# Nanobody mutants against a Paenibacillus DUF2653 domain-containing protein

The binder covers a surface of the Paenibacillus DUF2653 domain-containing protein made of helices, neighbouring loops and the edge of a strand. Alanine, leucine and isoleucine provide nonpolar patches there, with acidic and other polar side chains close by.

Target sequence: MRIQFDEQDIIDSVCVAIAARVNRGQVEGSEPQHVNDISLFFEETKGFSARGRLHYQEYFLNQQELIDAVALYLSAYYSFNAGRLLINLSWDEVAKKFSGEITVER

Starting nanobody: QWQLVESGGGLVQAGGSLRLSCTASGFTSSDYNNGWYRQTAGNEREWVAFIFVTGLIAYADSVKGRFTISRDNAKNTVYLQMNSLKPEDTAVYYCATADPITFRPISWGQGTPVTVSS

Modelled complex:
Amino acid sequence: MRIQFDEQDIIDSVCVAIAARVNRGQVEGSEPQHVNDISLFFEETKGFSARGRLHYQEYFLNQQELIDAVALYLSAYYSFNAGRLLINLSWDEVAKKFSGEITVER
Amino acid sequence: QWQLVESGGGLVQAGGSLRLSCTASGFTSSDYNNGWYRQTAGNEREWVAFIFVTGLIAYADSVKGRFTISRDNAKNTVYLQMNSLKPEDTAVYYCATADPITFRPISWGQGTPVTVSS
């Protein structure tokens, strides 16, 4: 099965991940609605990254942390098995849009 | 050689608690994603809980609020605290180490049986 993430889906994943990070890694009881000012980045040498702000503090995600954020979002809200997700992030230079394709393996 | 050894399974009455342990040898478990899975006869393994290399944690809906995954890096051990156990939690529980990039399990324990009586 394949799942398509648009840019907003990736932004939402970053919100959940930042909120969980400050909540001892746990989504339950976290406050993703308070995460704002999300920016996504792609650089050919460093890959994908993100930043966001929570309670006036900035948080940064490298590519592994961003991939983990997408996996966490699917696992936490859609009951997907994180161990069966293959996540491929993309940057469209022409449209200037981020996207993701998630393969769900059996 | 990589090895995972589960312990802590057994018989318990409904409403009771158990703590499972998964001790790794031959590698550092905190460099990887770690998960707990369970299996009943005639069924595929069901995911239970996952702790990412980054420290993020996810649970299956059926165990949220009752089970807690944790990691003790000094002991190279991953734990699953199981509270408010139900007969439906009866299964063989497996720990797994997963590749942090592909998320695929690369090593499994032998399993520890858990039986919850009504």

All structures and binding effects described here are computed, and none is measured. Numbering is sequential along each chain, with no antibody scheme applied. Each mutant is compared with the parent sequence, the best design up to that point.

In the starting model, binder CDR2 residues F50, F52, T54 and L56 lie against the helices, and F103 in CDR3 reaches toward the strand. Framework residues W47, D61 and K64 meet the target between A76 and N81.

## F52Y+G55D

In CDR2, F52 rests on target D68, A71, L72 and A82, while G55 grazes target R24 and G25. Predicted classification: affinity-reducing. The parent sequence stays.

No reliable pose emerges. Both mutations add bulk and polarity near the target, but their effects cannot be separated here.

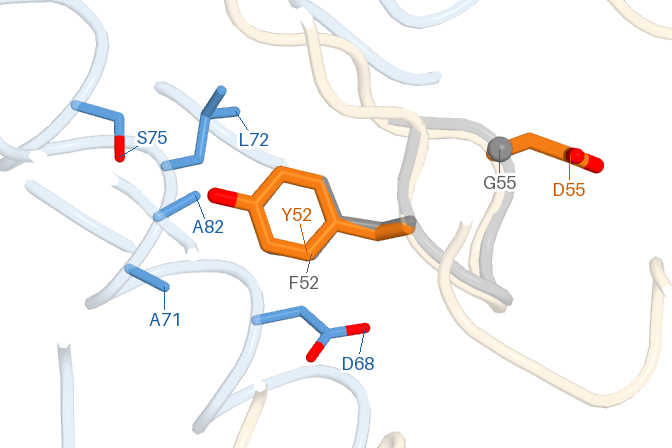
F52Y+G55D near target D68, A71, L72 and A82, with old side chains in gray, new ones in orange and target residues in blue. Throughout, dashed lines are the polar contacts of just the one model drawn; only those that persist from model to model count as bonds in the text.

## I57R+T102L

I57 in CDR2 shares a backbone hydrogen bond with target G25, and T102 in CDR3 brushes target L85. The mutant is likely a poorer binder than the parent sequence and is set aside.

Its placement on the target is uncertain, so contacts offer no explanation.

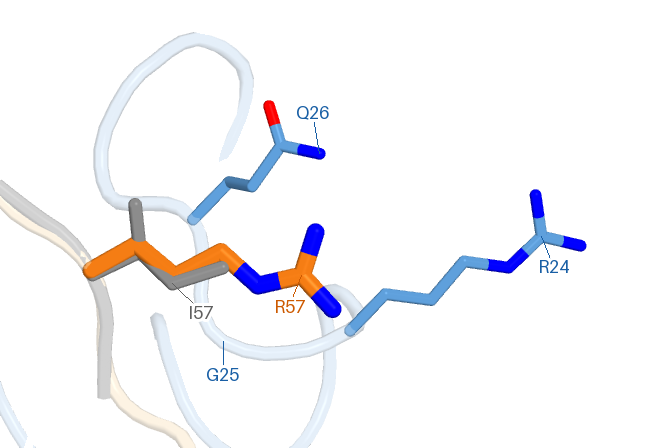
I57R beside target R24, G25 and Q26.

## I57A+F103P

I57 pairs with the backbone of target G25, and F103 lies against target I67, A71, G83 and I87. With these mutations, predicted binding goes up, and both are carried forward.

A57 keeps the backbone bond, and P103 sits on target G83 and L85. Binder L56 gains contact with target A17 and binder Y59 bonds to target Q26, while binder T54 loses its bond to target D68. A smaller residue at 57 may let CDR2 settle differently, though either mutation could be responsible.

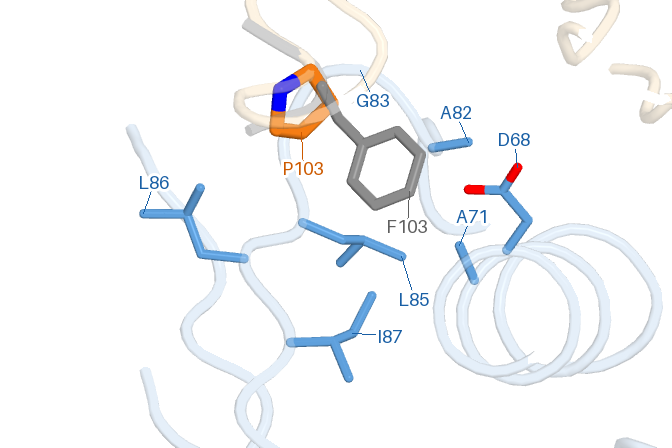
F103P among target A71, G83, L85 and I87.

## T54Y+A57L

In CDR2, T54 touches target E65, and A57 holds the backbone bond to target G25. Under T54Y+A57L, modelled affinity moves upward, making this the parent sequence.

Y54 hydrogen-bonds to target N62 and lies along Q64 and E65. L57 keeps the backbone bond and adds packing on target G25 and Q26. Binder Y59 loses its bond to Q26, and binder L56 loses contact with target R21. Tyrosine's reach and hydroxyl plausibly suit this polar patch, but its contribution is not isolated.

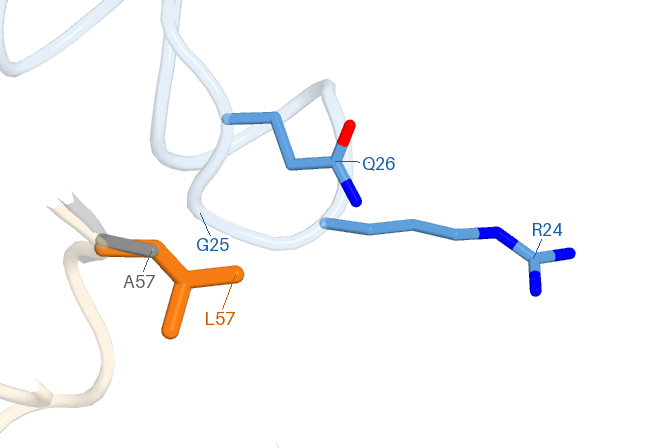
A57L beside target R24, G25 and Q26.

## P103H

P103 in CDR3 contacts target G83, L85 and L86. For the P103H variant, computed affinity improves, and the mutation is kept.

H103 still touches G83 and now hydrogen-bonds to target D68 and the backbone of L85. Imidazole can bridge polar partners as proline cannot, which probably explains the gain. Elsewhere, binder W47 picks up target S75 and A82, while binder F52 and P100 lose packing on target A82 and Q64, respectively.

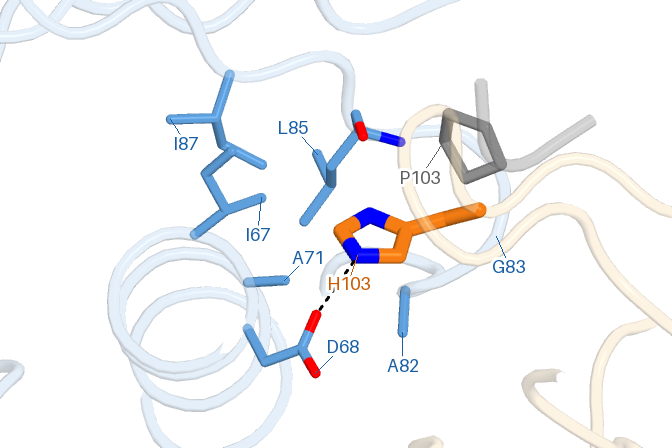
P103H among target D68, G83 and L85.

## L57A+P100I

L57 lies against target G25 and Q26, and P100 in CDR3 bonds through its backbone to target Q64. Predicted classification: affinity-enhancing. Both mutations enter the parent sequence.

Both positions keep their backbone bonds, and I100 adds packing against Q64. A57 gives up leucine's packing, and binder W47 loses target S75 and A82. However, binder Y59 regains its bond to Q26, and binder L56 again meets target R21. The benefit could come from more room around CDR2, from the isoleucine, or from both.

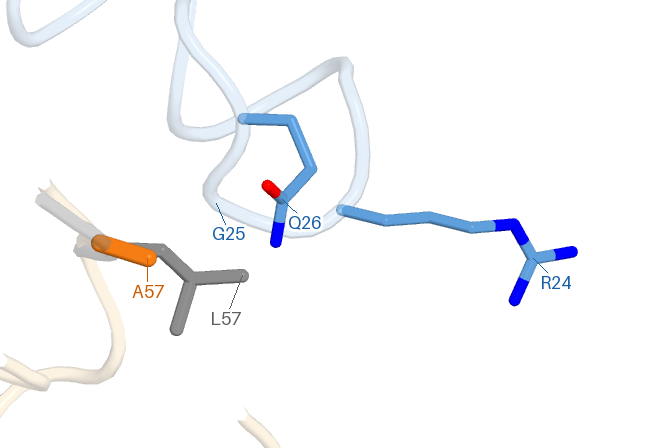
L57A beside target R24, G25 and Q26.

## T102F

T102 in CDR3 now rests against target L86. With T102F, the nanobody is likely a far poorer binder than the parent sequence, so threonine stays.

F102 also rests on L86, and the contacts do not explain the large drop. A hydrophobic neighbour is evidently no guarantee that a larger hydrophobic residue helps.

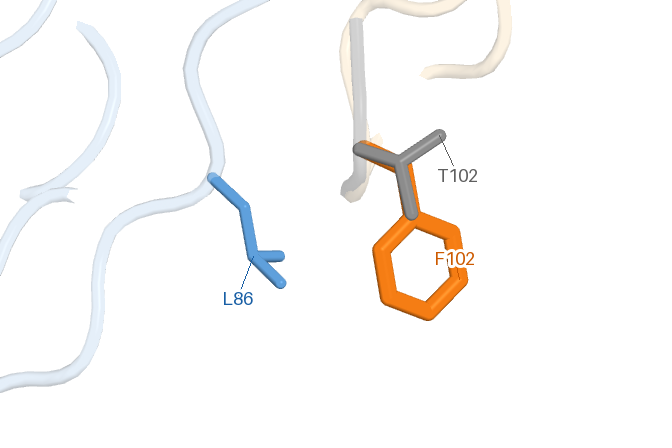
T102F next to target L86.

## Y54P+Y59I

In CDR2, Y54 lies along target Q64 and E65, and Y59 both touches and hydrogen-bonds to target Q26. If both are replaced, expected binding goes down. The tyrosines stay.

P54 only grazes target D68, and I59 only grazes target S75. Binder W47 and A58 gain contacts around S75, but binder D61 loses its bond to target S79, and binder I100 and T102 lose packing. The shorter side chains probably cannot reach the tyrosines' partners.

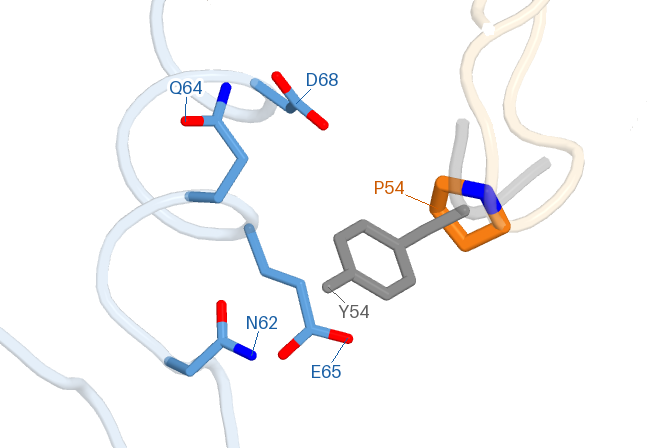
Y54P near target N62, Q64, E65 and D68.

## Y54S+R104L

Y54 contacts target Q64 and E65, while R104 in CDR3 forms a salt bridge with target E105. Under this pair, predicted affinity moves downward, and neither mutation is kept.

S54 has no lasting contact with the target. L104 still touches E105 but cannot pair with its charge. Either loss could account for the result.

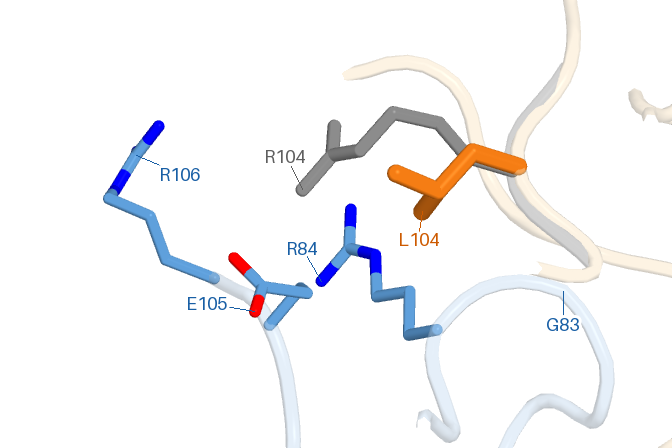
R104L near target G83, R84, E105 and R106.

## R104M+P105W

R104 pairs with target E105, and its CDR3 neighbour P105 lightly touches target G83. For this variant, computed affinity declines sharply. The parent sequence is unchanged.

M104 makes no steady target contact. W105 presses on G83, while binder H103 loses both G83 and its bond to target D68. Binder T102 also loses target L86, although binder F52 gains target A82. The bulky indole may displace the histidine, compounding the loss of the salt bridge.

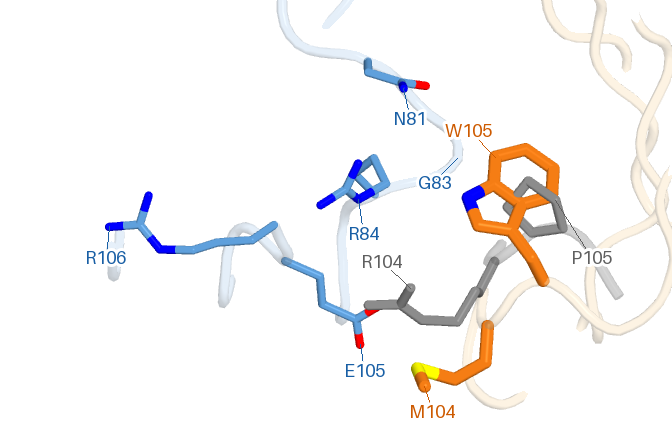
R104M+P105W near target N81, G83, R84 and E105.

## F50R+Y54T

In CDR2, F50 sits on target A82, and Y54 on target Q64 and E65. Predicted classification: strongly affinity-reducing. The mutant is dropped.

There is no dependable model of the complex. A charge beside nonpolar A82 could be costly, as could the shorter reach at 54.

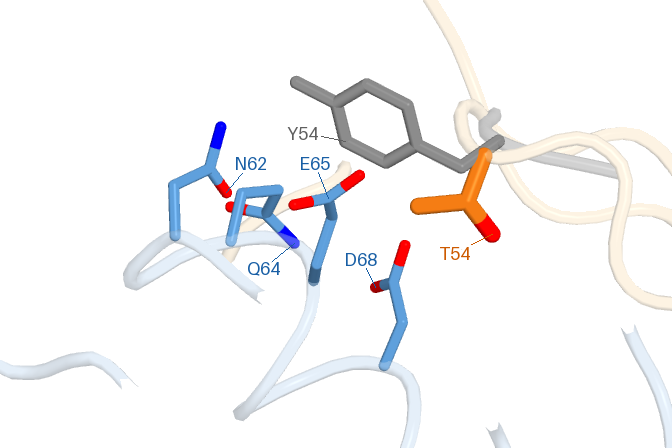
Y54T near target N62, Q64, E65 and D68.

## F52M+L56M

F52 covers target D68, A71 and L72, while L56 contacts target A17, A20, R21, G25 and L72. The double methionine mutant is likely a much poorer binder than the parent sequence, which stays.

The pose is unresolved. Methionine preserves hydrophobicity, so the result suggests that shape or rigidity matters at one or both of these CDR2 positions.

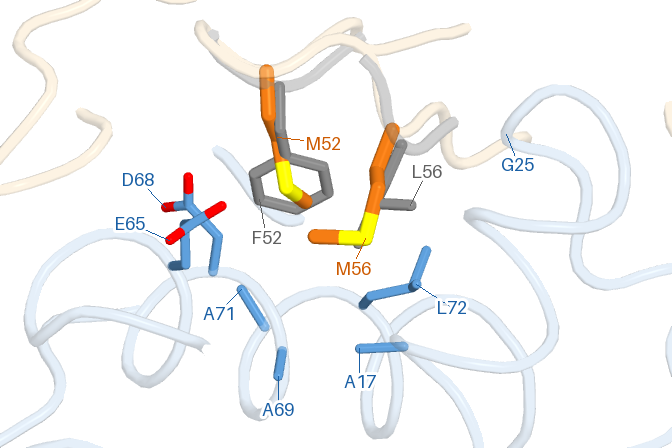
F52M+L56M among target A17, G25, D68, A71 and L72.

## F52Y

F52, lying on target D68, A71 and L72, now changes alone. With tyrosine here, predicted binding goes down steeply, and phenylalanine is retained.

No trustworthy pose is available, but the only difference is a hydroxyl. It may lack room or a hydrogen-bond partner against the helix, which would also fit the F52Y+G55D result.

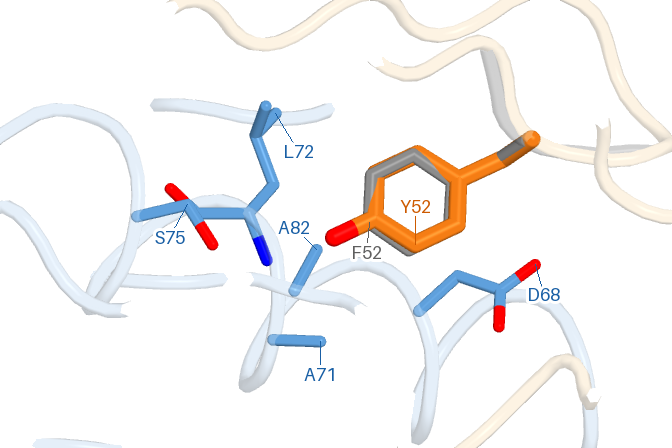
F52Y laid onto the parent's pose, near target D68, A71, L72 and A82.

## A58W+I101S

A58 in CDR2 skims target L72 and S75, and I101 in CDR3 skims target Q64, I67 and L86. Under these mutations, modelled affinity moves far downward. Neither is carried forward.

The mutant cannot be placed with confidence. Tryptophan may crowd the helix, or serine may remove support for the CDR3 loop.

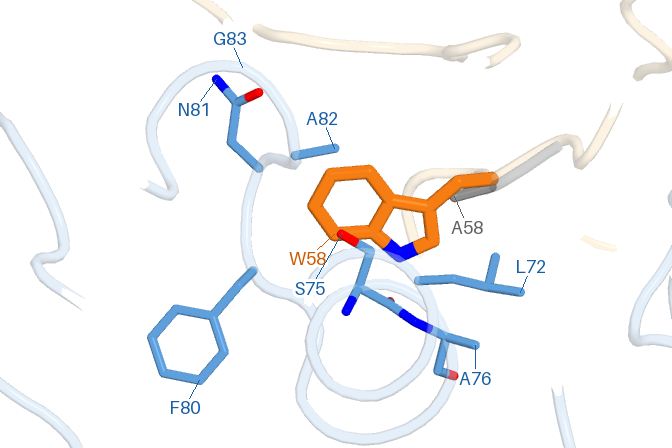
A58W laid onto the parent's pose, near target L72, S75, A76 and F80.

## F50Y

F50 in CDR2 contacts target A82. For the F50Y variant, predicted affinity improves, and it becomes the parent sequence.

Y50 covers target G83 as well as A82. Binder F52 also regains A82, while binder I100 loses packing on target Q64. No new hydrogen bond appears, so slightly broader packing is the more plausible reason.

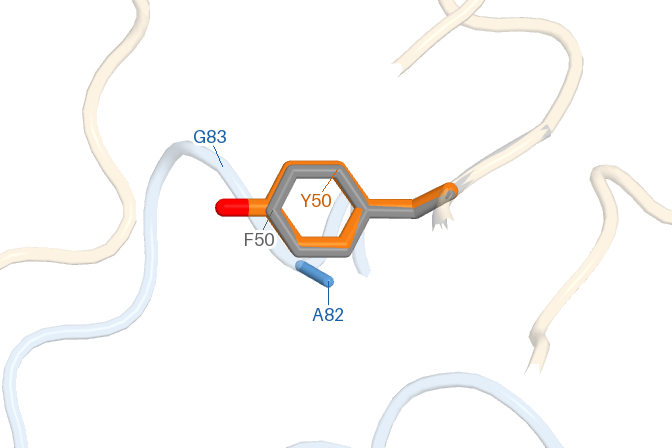
F50Y beside target A82 and G83.

## A57N+T102R

A57 bonds to the backbone of target G25, and T102 leans on target L86. Predicted classification: strongly affinity-reducing. The parent sequence stands.

N57 adds a second bond to G25 and touches target Q26, but binder Y59 loses its bond to Q26. R102 makes only glancing contact with target G83, L85, L86 and E105. These losses may outweigh the added bond.

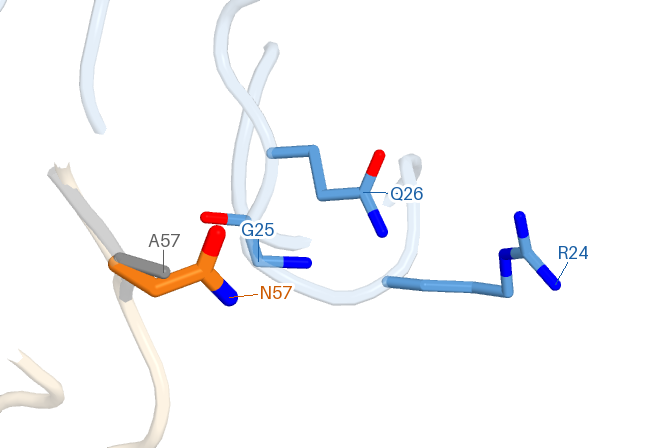
A57N beside target R24, G25 and Q26.

## A57T+H103F

A57 pairs with target G25, while H103 bridges target D68 and the L85 backbone. This mutant is likely a far poorer binder than the parent sequence and is not kept.

T57 adds a bond to the G25 backbone, and F103 spreads over target I67, A71, G83, L85 and I87 without histidine's hydrogen bonds. Binder I100 gains packing on target Q64, but binder W47 loses target F80, Y50 loses target G83, and Y59 loses its bond to target Q26. The extra nonpolar contact seems not to compensate, though neither mutation is isolated.

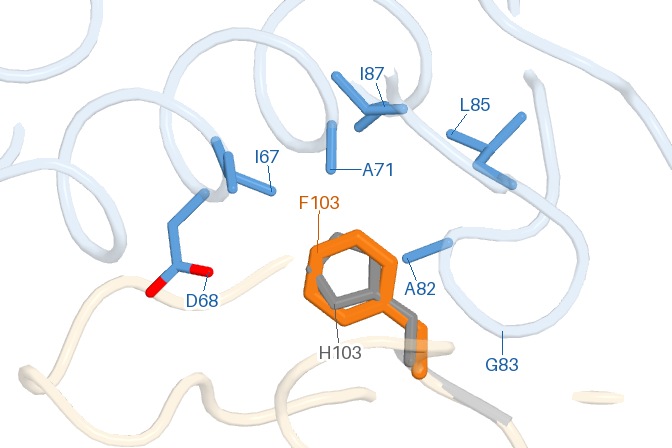
H103F among target I67, D68, A71, G83, L85 and I87.

## T54Y+I57A+P100I+F103H+F50Y

The best design carries these five mutations. It is predicted to bind far better than the start, and its interface is modelled with confidence.

Final sequence: QWQLVESGGGLVQAGGSLRLSCTASGFTSSDYNNGWYRQTAGNEREWVAYIFVYGLAAYADSVKGRFTISRDNAKNTVYLQMNSLKPEDTAVYYCATADIITHRPISWGQGTPVTVSS

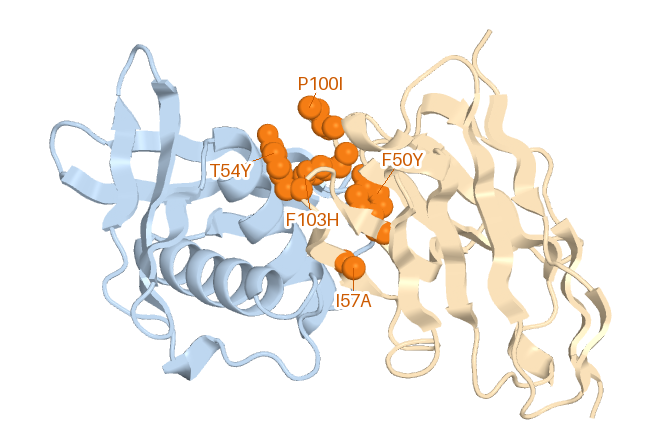
The whole final complex, with the target in pale blue, the binder in pale orange and side chains that differ from the start as orange spheres.

## What this target wants from a binder

The predictions favor a nonpolar centre, with binder F52 over target A71 and L72 and binder L56 against target A17, A20 and L72. Beside it, single mutations support tyrosine at 50, covering target A82 and G83, and histidine at 103, bridging target D68 and the L85 backbone.

At the rim, the favored design pairs binder Y54 with target N62, Y59 with target Q26, and R104 with target E105. Binder A57 and I100 make backbone bonds, and alanine appears to leave room for the Y59 bond. These preferences come from paired mutations and are less certain. Framework W47, D61 and K64 also contact the target but are never varied.

The predictions argue directly against tyrosine at binder position 52 and phenylalanine at 102. Paired mutants also caution against charge at 50, methionines at 52 and 56, tryptophan at 58 or 105, and short side chains at 54. An added contact is least promising when it costs an existing hydrogen bond or salt bridge and brings little else in return.